# Supplementary Note: Sequential edits to an 87-residue minibinder against a Pseudomonadota deaminase

The target is a deaminase from Pseudomonadota, possibly a single domain of the full protein.

Target sequence: MDCTAHAEIQVIGDASRKEQSVSLRGATLIASGEPCALCYMAIRMAGIRNVRIVADRYEARDNGFDYLWTYQYLNPALIDELDVVTLVNDRKLYPFQMARMGVRN

Starting binder sequence: GLPLLVIVLFDFDKGQIVSVAFADDGHAELVETEKERDGDVVTYVYDLVDPDGEKIREFTVEVDLKKRDIVFTDVENGDELRFRLEQ

Co-folded model of the target and the binder:
């Protein structure tokens, strides 16, 4: 178990190894829930500018993924330099509901 | 049911998924098994594989490069999760 093994960190690491590059400029990161501050820093370090999210940080908190405390340690200018867009999605909470049910087959 | 939180890193210039993962404390991995492109539509098949290498689920991902849509479908039950990226 790795407390930093968020899916965003795993995706960025995997992509960097596959592309054999520390820069992922030009890629778009699409996330069902808003990245925490650690993940926003990783996104910035990877050179990713385009970020699309479905559920924002408050919706994620309300559904069991409370990372609100992390943002106080992040200069908001870092996020302002990214192109972060919240997408309209009529099923935005469905991934959180499935995660809480622990569905595995 | 779809996997937990889904994260996709997508390169629209190359028209391909660079990496995809979901948050799962079981450490299952999404493994690409098929990819086809027909014009502006790219279709992927992913197996969800546990750490022992056993397939536990199958998903299709359809990317419409023109509409900028990405649709995940759980093959077992037909559930869909659509990301509409057009702005």

Structures and outcomes alike are computed, not measured: each change in binding is inferred from modelled complexes and how favorable their interfaces look.

## p.Leu85Lys

Binder Leu85 sits in the loop after strand 7, against target Ile30, Arg52 and Leu87. This edit replaces its nonpolar side chain with a longer, positively charged one.

The candidate underperforms the parent sequence in silico, so the starting sequence remains the parent. Lys85 lies close to target Arg52, which carries the same charge, and the modelled pose shifts, bringing binder Pro3 against target Arg100. Repulsion between the two positive charges is a likely reason.

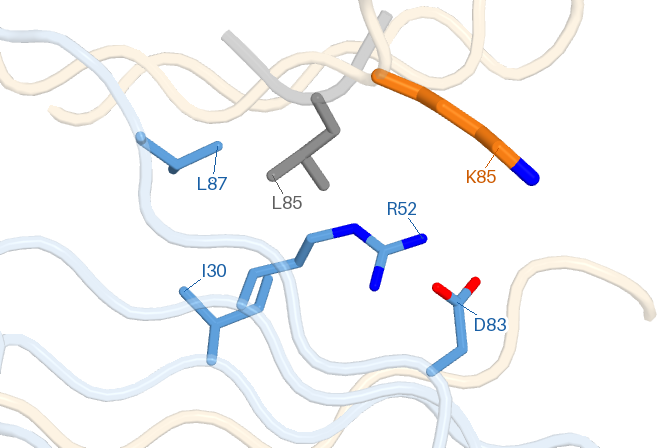
Close-up of p.Leu85Lys, with the old binder side chain in gray, the new one in orange, and target residues Ile30, Arg52, Asp83 and Leu87 in blue. Dashes in these pictures mark polar contacts in a single prediction; the text goes by what most predictions agree on, which may be fewer bonds.

## p.Leu5Ile/p.Leu81Lys

Binder Leu5, in the loop leading into strand 1, rests on target Phe65 and Phe96. Binder Leu81, on strand 7, makes only light contact with target Asn89, Arg91 and Pro95. The first edit keeps a nonpolar side chain; the second introduces a positive charge.

Predicted affinity is lower than for the parent sequence, and neither edit is carried forward. Ile5 keeps Phe65 but loses Phe96, while Lys81 lies against target Leu93 and Phe96. The pose shifts again, and binder Leu85 loses target Leu87. A charged side chain beside nonpolar residues may be costly, but the model does not separate the two edits.

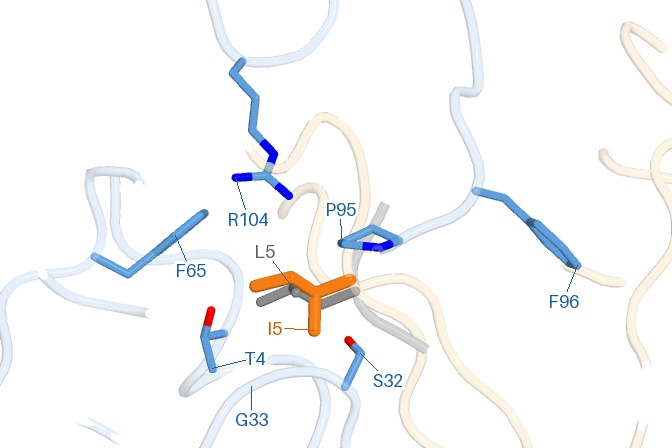
Close-up of p.Leu5Ile, with target residues Thr4, Ser32, Gly33, Phe65, Pro95, Phe96 and Arg104.

## p.Asp24Glu

Binder Asp24 lies in the loop after strand 2 and has no lasting contact with the target. Glutamate keeps the negative charge and adds one methylene group.

Computed binding is essentially unchanged, and the parent sequence stays in place. Glu24 only grazes target Ala5. Such a conservative change, at a position with so little contact, plausibly has little to alter.

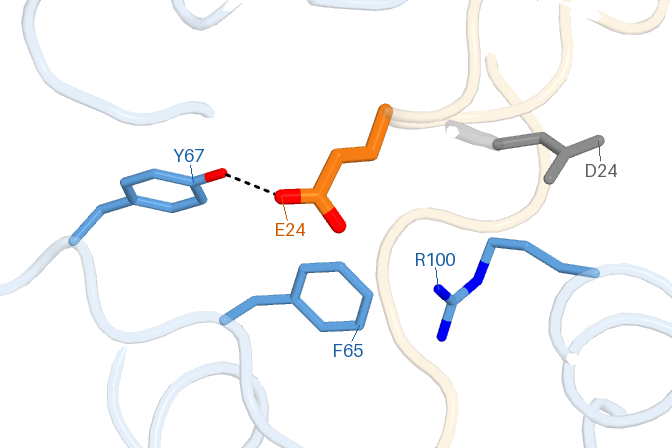
Close-up of p.Asp24Glu, with the old binder laid onto the new pose and target residues Phe65, Tyr67 and Arg100.

## p.Leu5Tyr

Here binder Leu5, which touches target Phe65 and Phe96 in the parent sequence, becomes an aromatic residue with a polar hydroxyl.

The candidate is more likely to bind, by the model, and becomes the new parent sequence. Tyr5 lies against target Pro95 instead of the two phenylalanines, and binder Asp25 comes into contact with target Arg104. An aromatic ring can sit well against proline, which may help, although the exchange of contacts does not fully explain the gain.

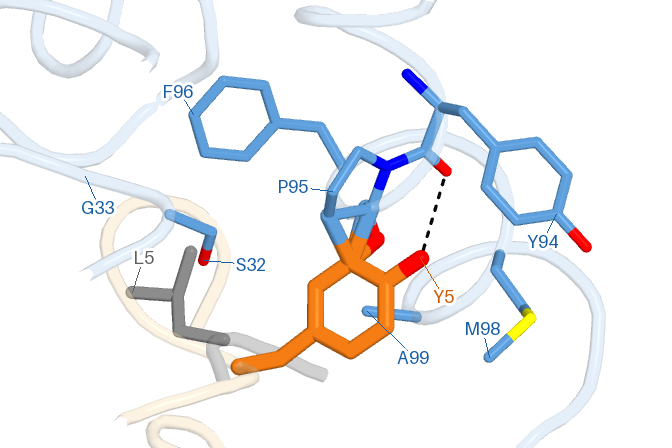
Close-up of p.Leu5Tyr, with target residues Ser32, Gly33, Tyr94, Pro95, Phe96, Met98 and Ala99.

## p.Leu81Phe

In the parent sequence, binder Leu81 on strand 7 makes slight contact with target Asn89 alone. The edit exchanges a small nonpolar side chain for a larger, aromatic one.

This candidate outperforms the parent sequence in silico and replaces it. Phe81 now reaches target Ser32, Val54, Asn89, Arg91, Pro95 and Phe96. Nearby, binder Leu4 touches Phe96, and the backbone of binder Glu80 hydrogen-bonds to Arg91. Binder Asp25 loses its contact and salt bridge with target Arg104. The broader nonpolar surface of the ring probably outweighs that loss.

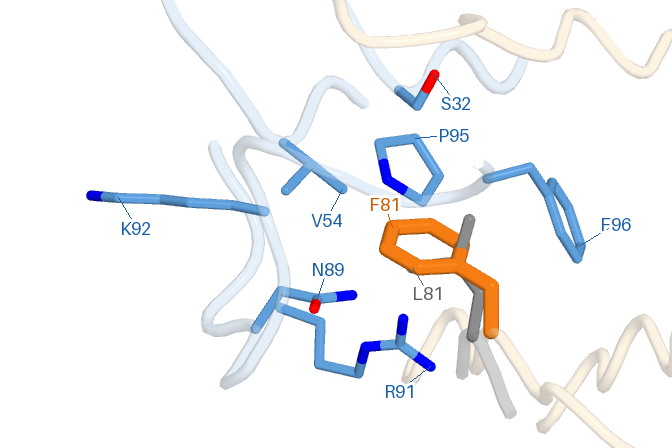
Close-up of p.Leu81Phe, with target residues Ser32, Val54, Asn89, Arg91, Lys92, Pro95 and Phe96.

## p.Val18Tyr/p.Gly26Glu

Binder Val18, on strand 2, contacts target Ala15. Binder Gly26, in the loop that follows, lightly touches target Gln10. One edit adds a bulky aromatic side chain, the other a negative charge.

Predicted affinity decreases, so both edits are dropped. Tyr18 touches target Ala15, Glu19 and Ala27, and Glu26 comes near Arg104. Binder Phe81 gains Tyr94 and binder Gln87 gains Val88, while binder Leu4 loses Phe96. On balance the contacts increase, so they do not explain the decline, and neither edit can be singled out.

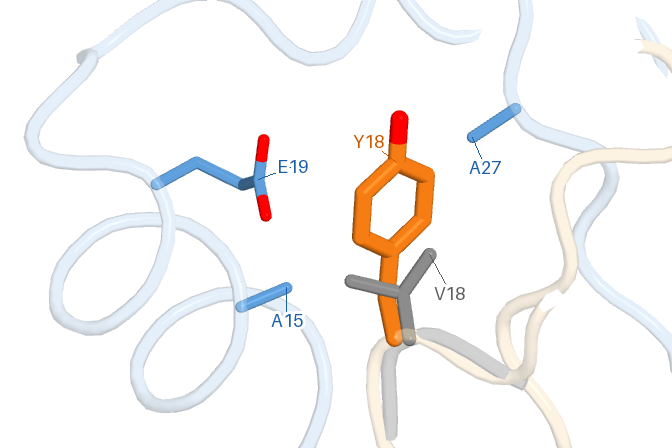
Close-up of p.Val18Tyr, with target residues Ala15, Glu19 and Ala27.

## p.Val6Arg/p.Phe81Met

Binder Val6, on strand 1, is held to target Ser32 by backbone hydrogen bonds. Binder Phe81 covers target Ser32, Val54, Asn89, Arg91, Pro95 and Phe96. The edits place a charged side chain at position 6 and a flexible, non-aromatic one at position 81.

Computed binding goes down by a large margin, and the parent sequence is kept. Arg6 preserves the backbone bonds to Ser32, but Met81 has only a slight contact with that residue, and binder Leu4 loses Phe96. Loss of the aromatic surface at position 81 is a plausible cause, though a contribution from Arg6 cannot be excluded.

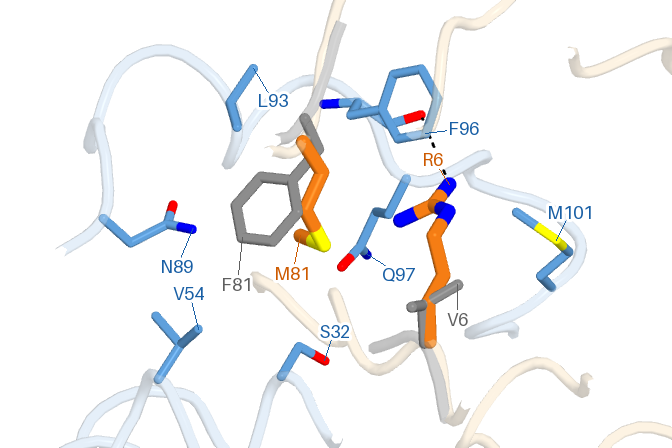
Close-up of p.Val6Arg/p.Phe81Met, with target residues Ser32, Val54, Asn89, Leu93, Phe96, Gln97 and Met101.

## p.Ile7Leu/p.Gly26Ser

Binder Ile7 points from strand 1 into a group formed by target Ala7, Glu8, Val11, Leu29 and Ala31. Binder Gly26 has a slight contact with target Gln10. Leucine is an isomer of isoleucine, and serine adds a small polar side chain.

By the model, this candidate is less likely to bind than the parent sequence, which remains in use. Leu7 touches the same five target residues, Ser26 has no lasting contact, and binder Phe81 gains Tyr94. The contact list does not account for the drop; the different branching of leucine may fit less well, but the paired edit leaves this open.

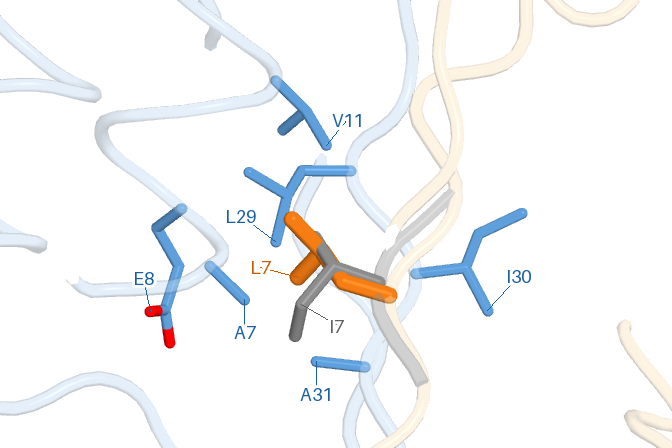
Close-up of p.Ile7Leu, with target residues Ala7, Glu8, Val11, Leu29, Ile30 and Ala31.

## p.Phe81Trp

This edit enlarges the aromatic side chain at binder position 81, where Phe81 touches target Ser32, Val54, Asn89, Arg91, Pro95 and Phe96. Tryptophan also brings a ring NH capable of hydrogen bonding.

The candidate falls far below the parent sequence in predicted affinity and is set aside. Trp81 hydrogen-bonds to target Asn89 and to the backbone of Arg91, and touches Ser32, Arg91, Tyr94 and Pro95, but no longer reaches Val54 or Phe96. Its extra size probably suits this site poorly, despite the added hydrogen bonds.

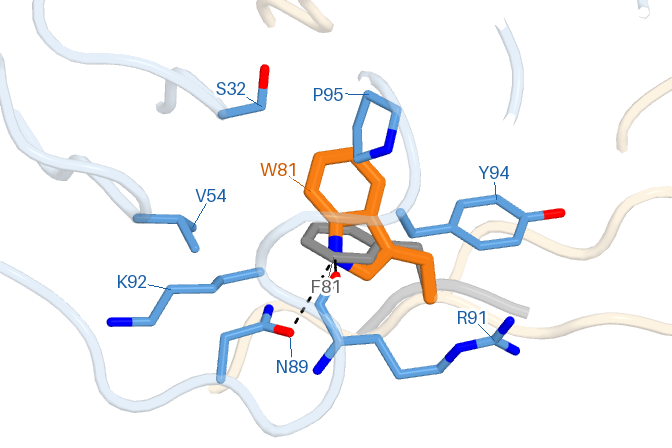
Close-up of p.Phe81Trp, with target residues Ser32, Val54, Asn89, Arg91, Lys92, Tyr94 and Pro95.

## p.Ile7Val

Binder Ile7, among target Ala7, Glu8, Val11, Leu29 and Ala31, is shortened by one methylene group. The side chain stays nonpolar and branched next to the backbone.

Predicted affinity holds level, and the edit is not carried forward. Val7 retains all five contacts. Elsewhere, binder Ala21 gains Ala7 and Phe81 gains Tyr94, while Phe81 loses Ser32 and Leu4 loses Phe96. The similar shape of the two side chains likely explains why so little changes.

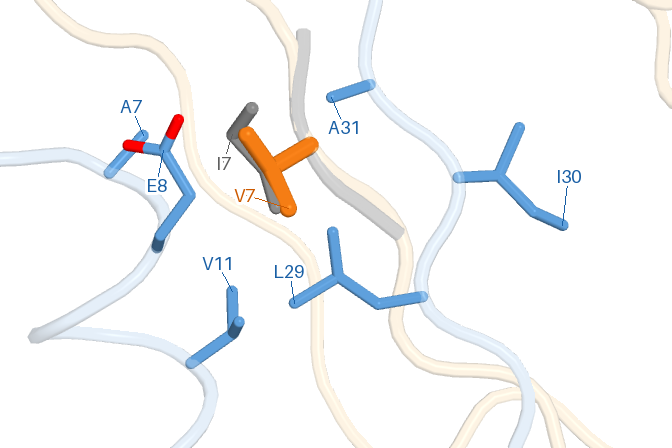
Close-up of p.Ile7Val, with target residues Ala7, Glu8, Val11, Leu29, Ile30 and Ala31.

## p.Phe81Tyr

Binder Phe81 again starts from its contacts with target Ser32, Val54, Asn89, Arg91, Pro95 and Phe96. Tyrosine keeps the ring and adds a hydroxyl.

The candidate underperforms in silico, and the parent sequence retains Phe81. Tyr81 touches target Ser32, Tyr94 and Pro95, losing Val54, Asn89, Arg91 and Phe96. The likely difficulty is the polar hydroxyl, for which the model shows no hydrogen bond to the target.

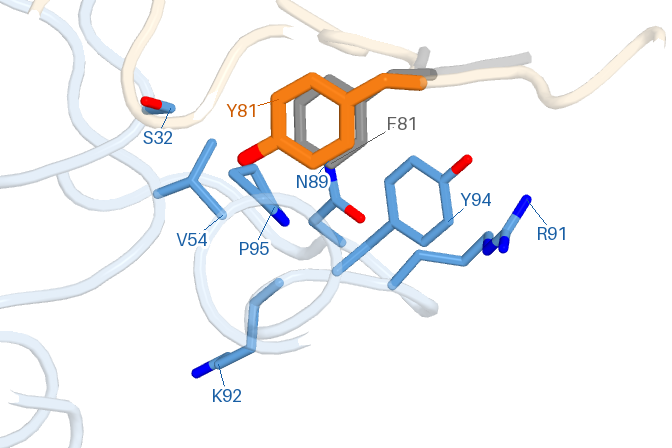
Close-up of p.Phe81Tyr, with target residues Ser32, Val54, Asn89, Arg91, Lys92, Tyr94 and Pro95.

## p.Val6Ile/p.Ile7Val

These neighboring strand 1 edits move a methylene group from one position to the next. Binder Val6 has backbone hydrogen bonds with target Ser32; binder Ile7 contacts target Ala7, Glu8, Val11, Leu29 and Ala31.

Computed binding goes up, and both edits enter the parent sequence. Ile6 keeps the backbone bonds and adds contact with target Pro95. Val7 keeps all its contacts except Ala31, and binder Ala21 gains Ala7. Since p.Ile7Val alone makes little difference, the larger nonpolar side chain at position 6 probably contributes, though the pair may also act together.

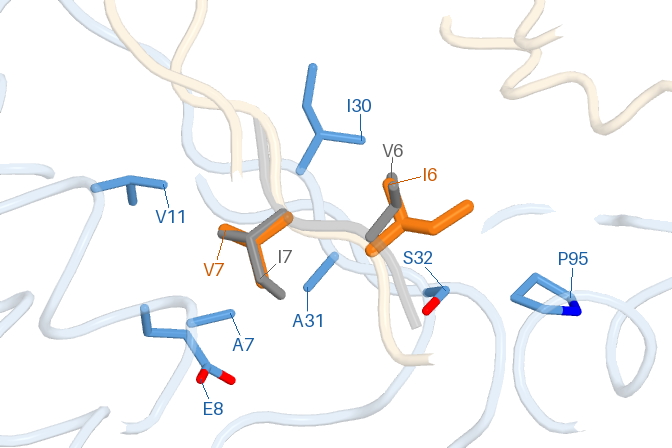
Close-up of p.Val6Ile/p.Ile7Val, with target residues Ala7, Glu8, Val11, Ile30, Ala31, Ser32 and Pro95.

## p.Glu80Gln

Binder Glu80, on strand 7, hydrogen-bonds to target Arg91 through its backbone. Glutamine is similar in size but uncharged.

The model finds no meaningful change in binding, and Glu80 stays in the parent sequence. Gln80 keeps the backbone bond, whereas the side chain of binder Tyr5 loses a hydrogen bond to the backbone of target Gly33. Because position 80 engages the target through its backbone, its side-chain charge may matter little.

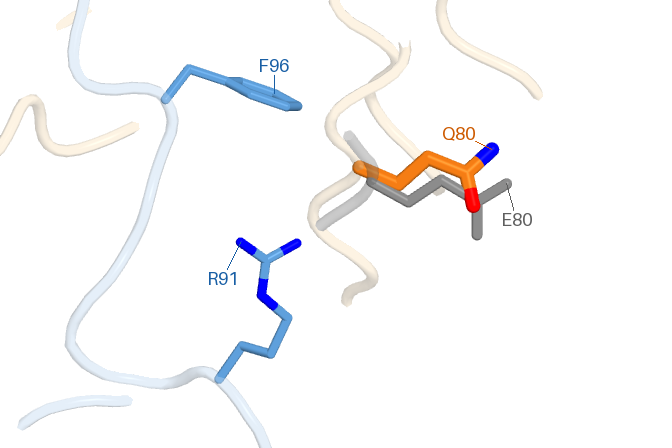
Close-up of p.Glu80Gln, with target residues Arg91 and Phe96.

## p.Leu4Trp/p.Gly26Glu

Binder Leu4, in the N-terminal loop, touches target Met98 and Ala99, and binder Gly26 lightly meets target Ala5. The edits add a large aromatic side chain and a negative charge.

This candidate is about as likely to bind as the parent sequence, by the model, and is not adopted. Trp4 reaches target Phe65, Phe96 and Ala99 but gives up Met98. Glu26 has no lasting contact, and binder Tyr5 loses Phe65. Gains and losses may offset one another.

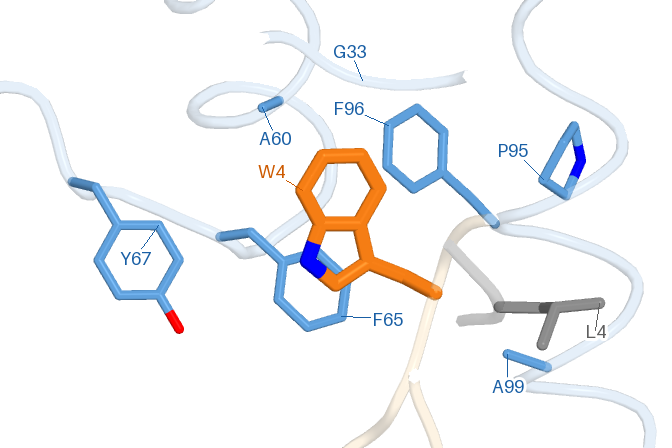
Close-up of p.Leu4Trp, with target residues Gly33, Ala60, Phe65, Tyr67, Pro95, Phe96 and Ala99.

## p.Ala23Gly/p.Glu80Ser

Binder Ala23, in the loop after strand 2, touches target Phe65. Binder Glu80 uses its backbone to hydrogen-bond with target Arg91. One edit removes a methyl group; the other substitutes a short, neutral polar side chain.

Predicted affinity increases, and the parent sequence takes up both edits. Gly23 forms a backbone-to-backbone hydrogen bond with target Ala7, binder Asp24 now touches His6 and Phe65, and binder Ala21 adds Gln10. Ser80 keeps the bond to Arg91. The smaller residue at position 23 may let the loop approach more closely, but the edits are not tested separately.

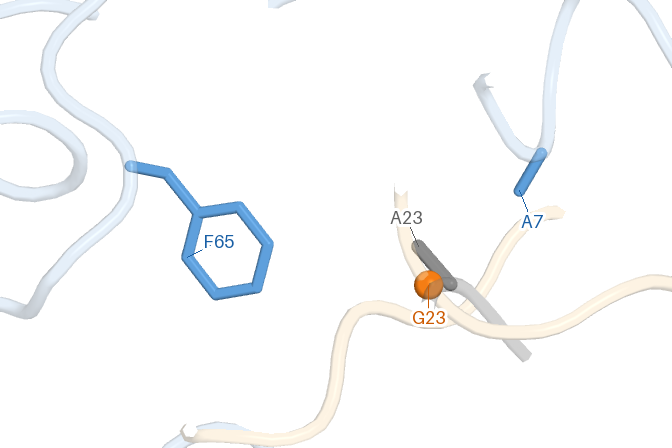
Close-up of p.Ala23Gly, with target residues Ala7 and Phe65.

## p.Arg57His

Binder Arg57, on strand 5, lies at the edge of the interface, with slight contact to target Met101 and Gly102. Histidine is shorter and less strongly basic.

Predicted affinity is practically the same, and Arg57 is retained. His57 still brushes Gly102, while binder Pro3 loses Phe96. With so little contact before or after, the side chain at position 57 probably carries little of the interaction.

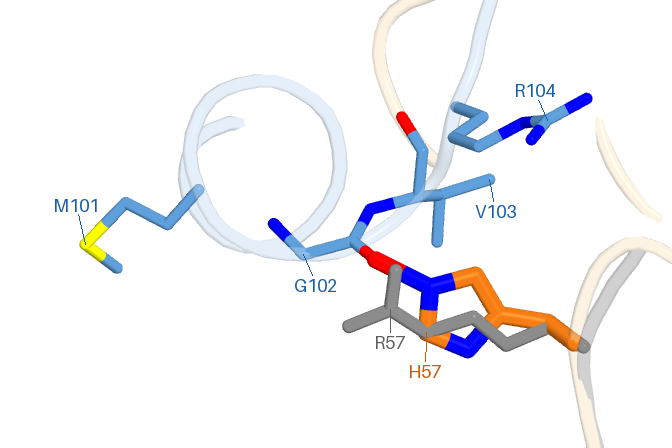
Close-up of p.Arg57His, with target residues Met101, Gly102, Val103 and Arg104.

## p.Val20His/p.Ala21Trp

On strand 2, binder Val20 lightly touches target Val11, and binder Ala21 fits against target Ala7 and Gln10. Both replacements are larger, especially the tryptophan.

Computed binding drops sharply below that of the parent sequence, and neither edit is kept. His20 still makes slight contact with Val11, while Trp21 touches Ala7 but not Gln10. Gly23 loses its backbone bond to Ala7, and Asp24 loses His6 and Phe65. These losses outweigh small gains at binder Leu9, Val18 and Ser19. Bulk at position 21 plausibly disturbs the neighboring loop, although His20 may contribute.

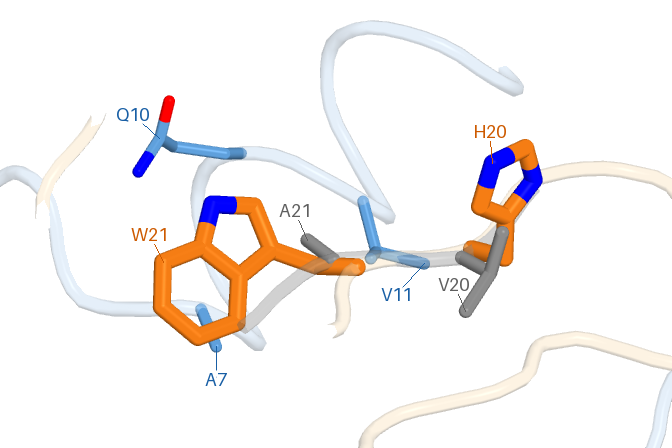
Close-up of p.Val20His/p.Ala21Trp, with target residues Ala7, Gln10 and Val11.

## Final sequence

The best design overall is the parent sequence after p.Ala23Gly/p.Glu80Ser. It differs from the start by p.Leu5Tyr, p.Val6Ile, p.Ile7Val, p.Ala23Gly, p.Glu80Ser and p.Leu81Phe, and its predicted affinity is far higher.

Final binder sequence: GLPLYIVVLFDFDKGQIVSVAFGDDGHAELVETEKERDGDVVTYVYDLVDPDGEKIREFTVEVDLKKRDIVFTDVENGDSFRFRLEQ

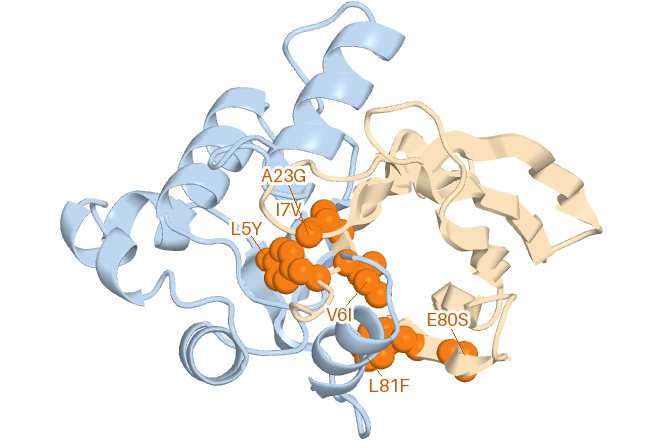
The whole final complex, with the target in pale blue, the binder in pale orange, and side chains that differ from the start shown as orange spheres.

## What this target wants from a binder

The predictions favor a strand pairing with target Thr28, Ile30 and Ser32 through the backbone of binder residues 6, 8 and 10. Between these, position 7 faces target Ala7, Glu8, Val11 and Leu29 and favors a compact, branched nonpolar side chain. Isoleucine and valine perform alike there when exchanged alone; leucine looks less suitable, with the doubt of a paired edit. Isoleucine at position 6 probably helps by reaching target Pro95.

Position 81 gives the clearest lesson. Phenylalanine is favored beside target Val54, Asn89 and Pro95, whereas leucine, tyrosine and tryptophan all fare worse in single comparisons. At position 5, tyrosine is favored over leucine; in the final model it also hydrogen-bonds to target Glu8 and to the backbone of Gly33 and Glu34.

Near target Ala7, small residues at positions 21 and 23 are favored, since they accompany close approach of the loop. Position 85 calls for a nonpolar side chain, and a positive charge near target Arg52 is best avoided. Arginine at position 6, lysine at 81 and tryptophan at 21 also look unfavorable, though each was tried only alongside another edit. Positions 24 and 57 tolerate the conservative or peripheral changes tried, and position 80 appears to matter mainly through its backbone.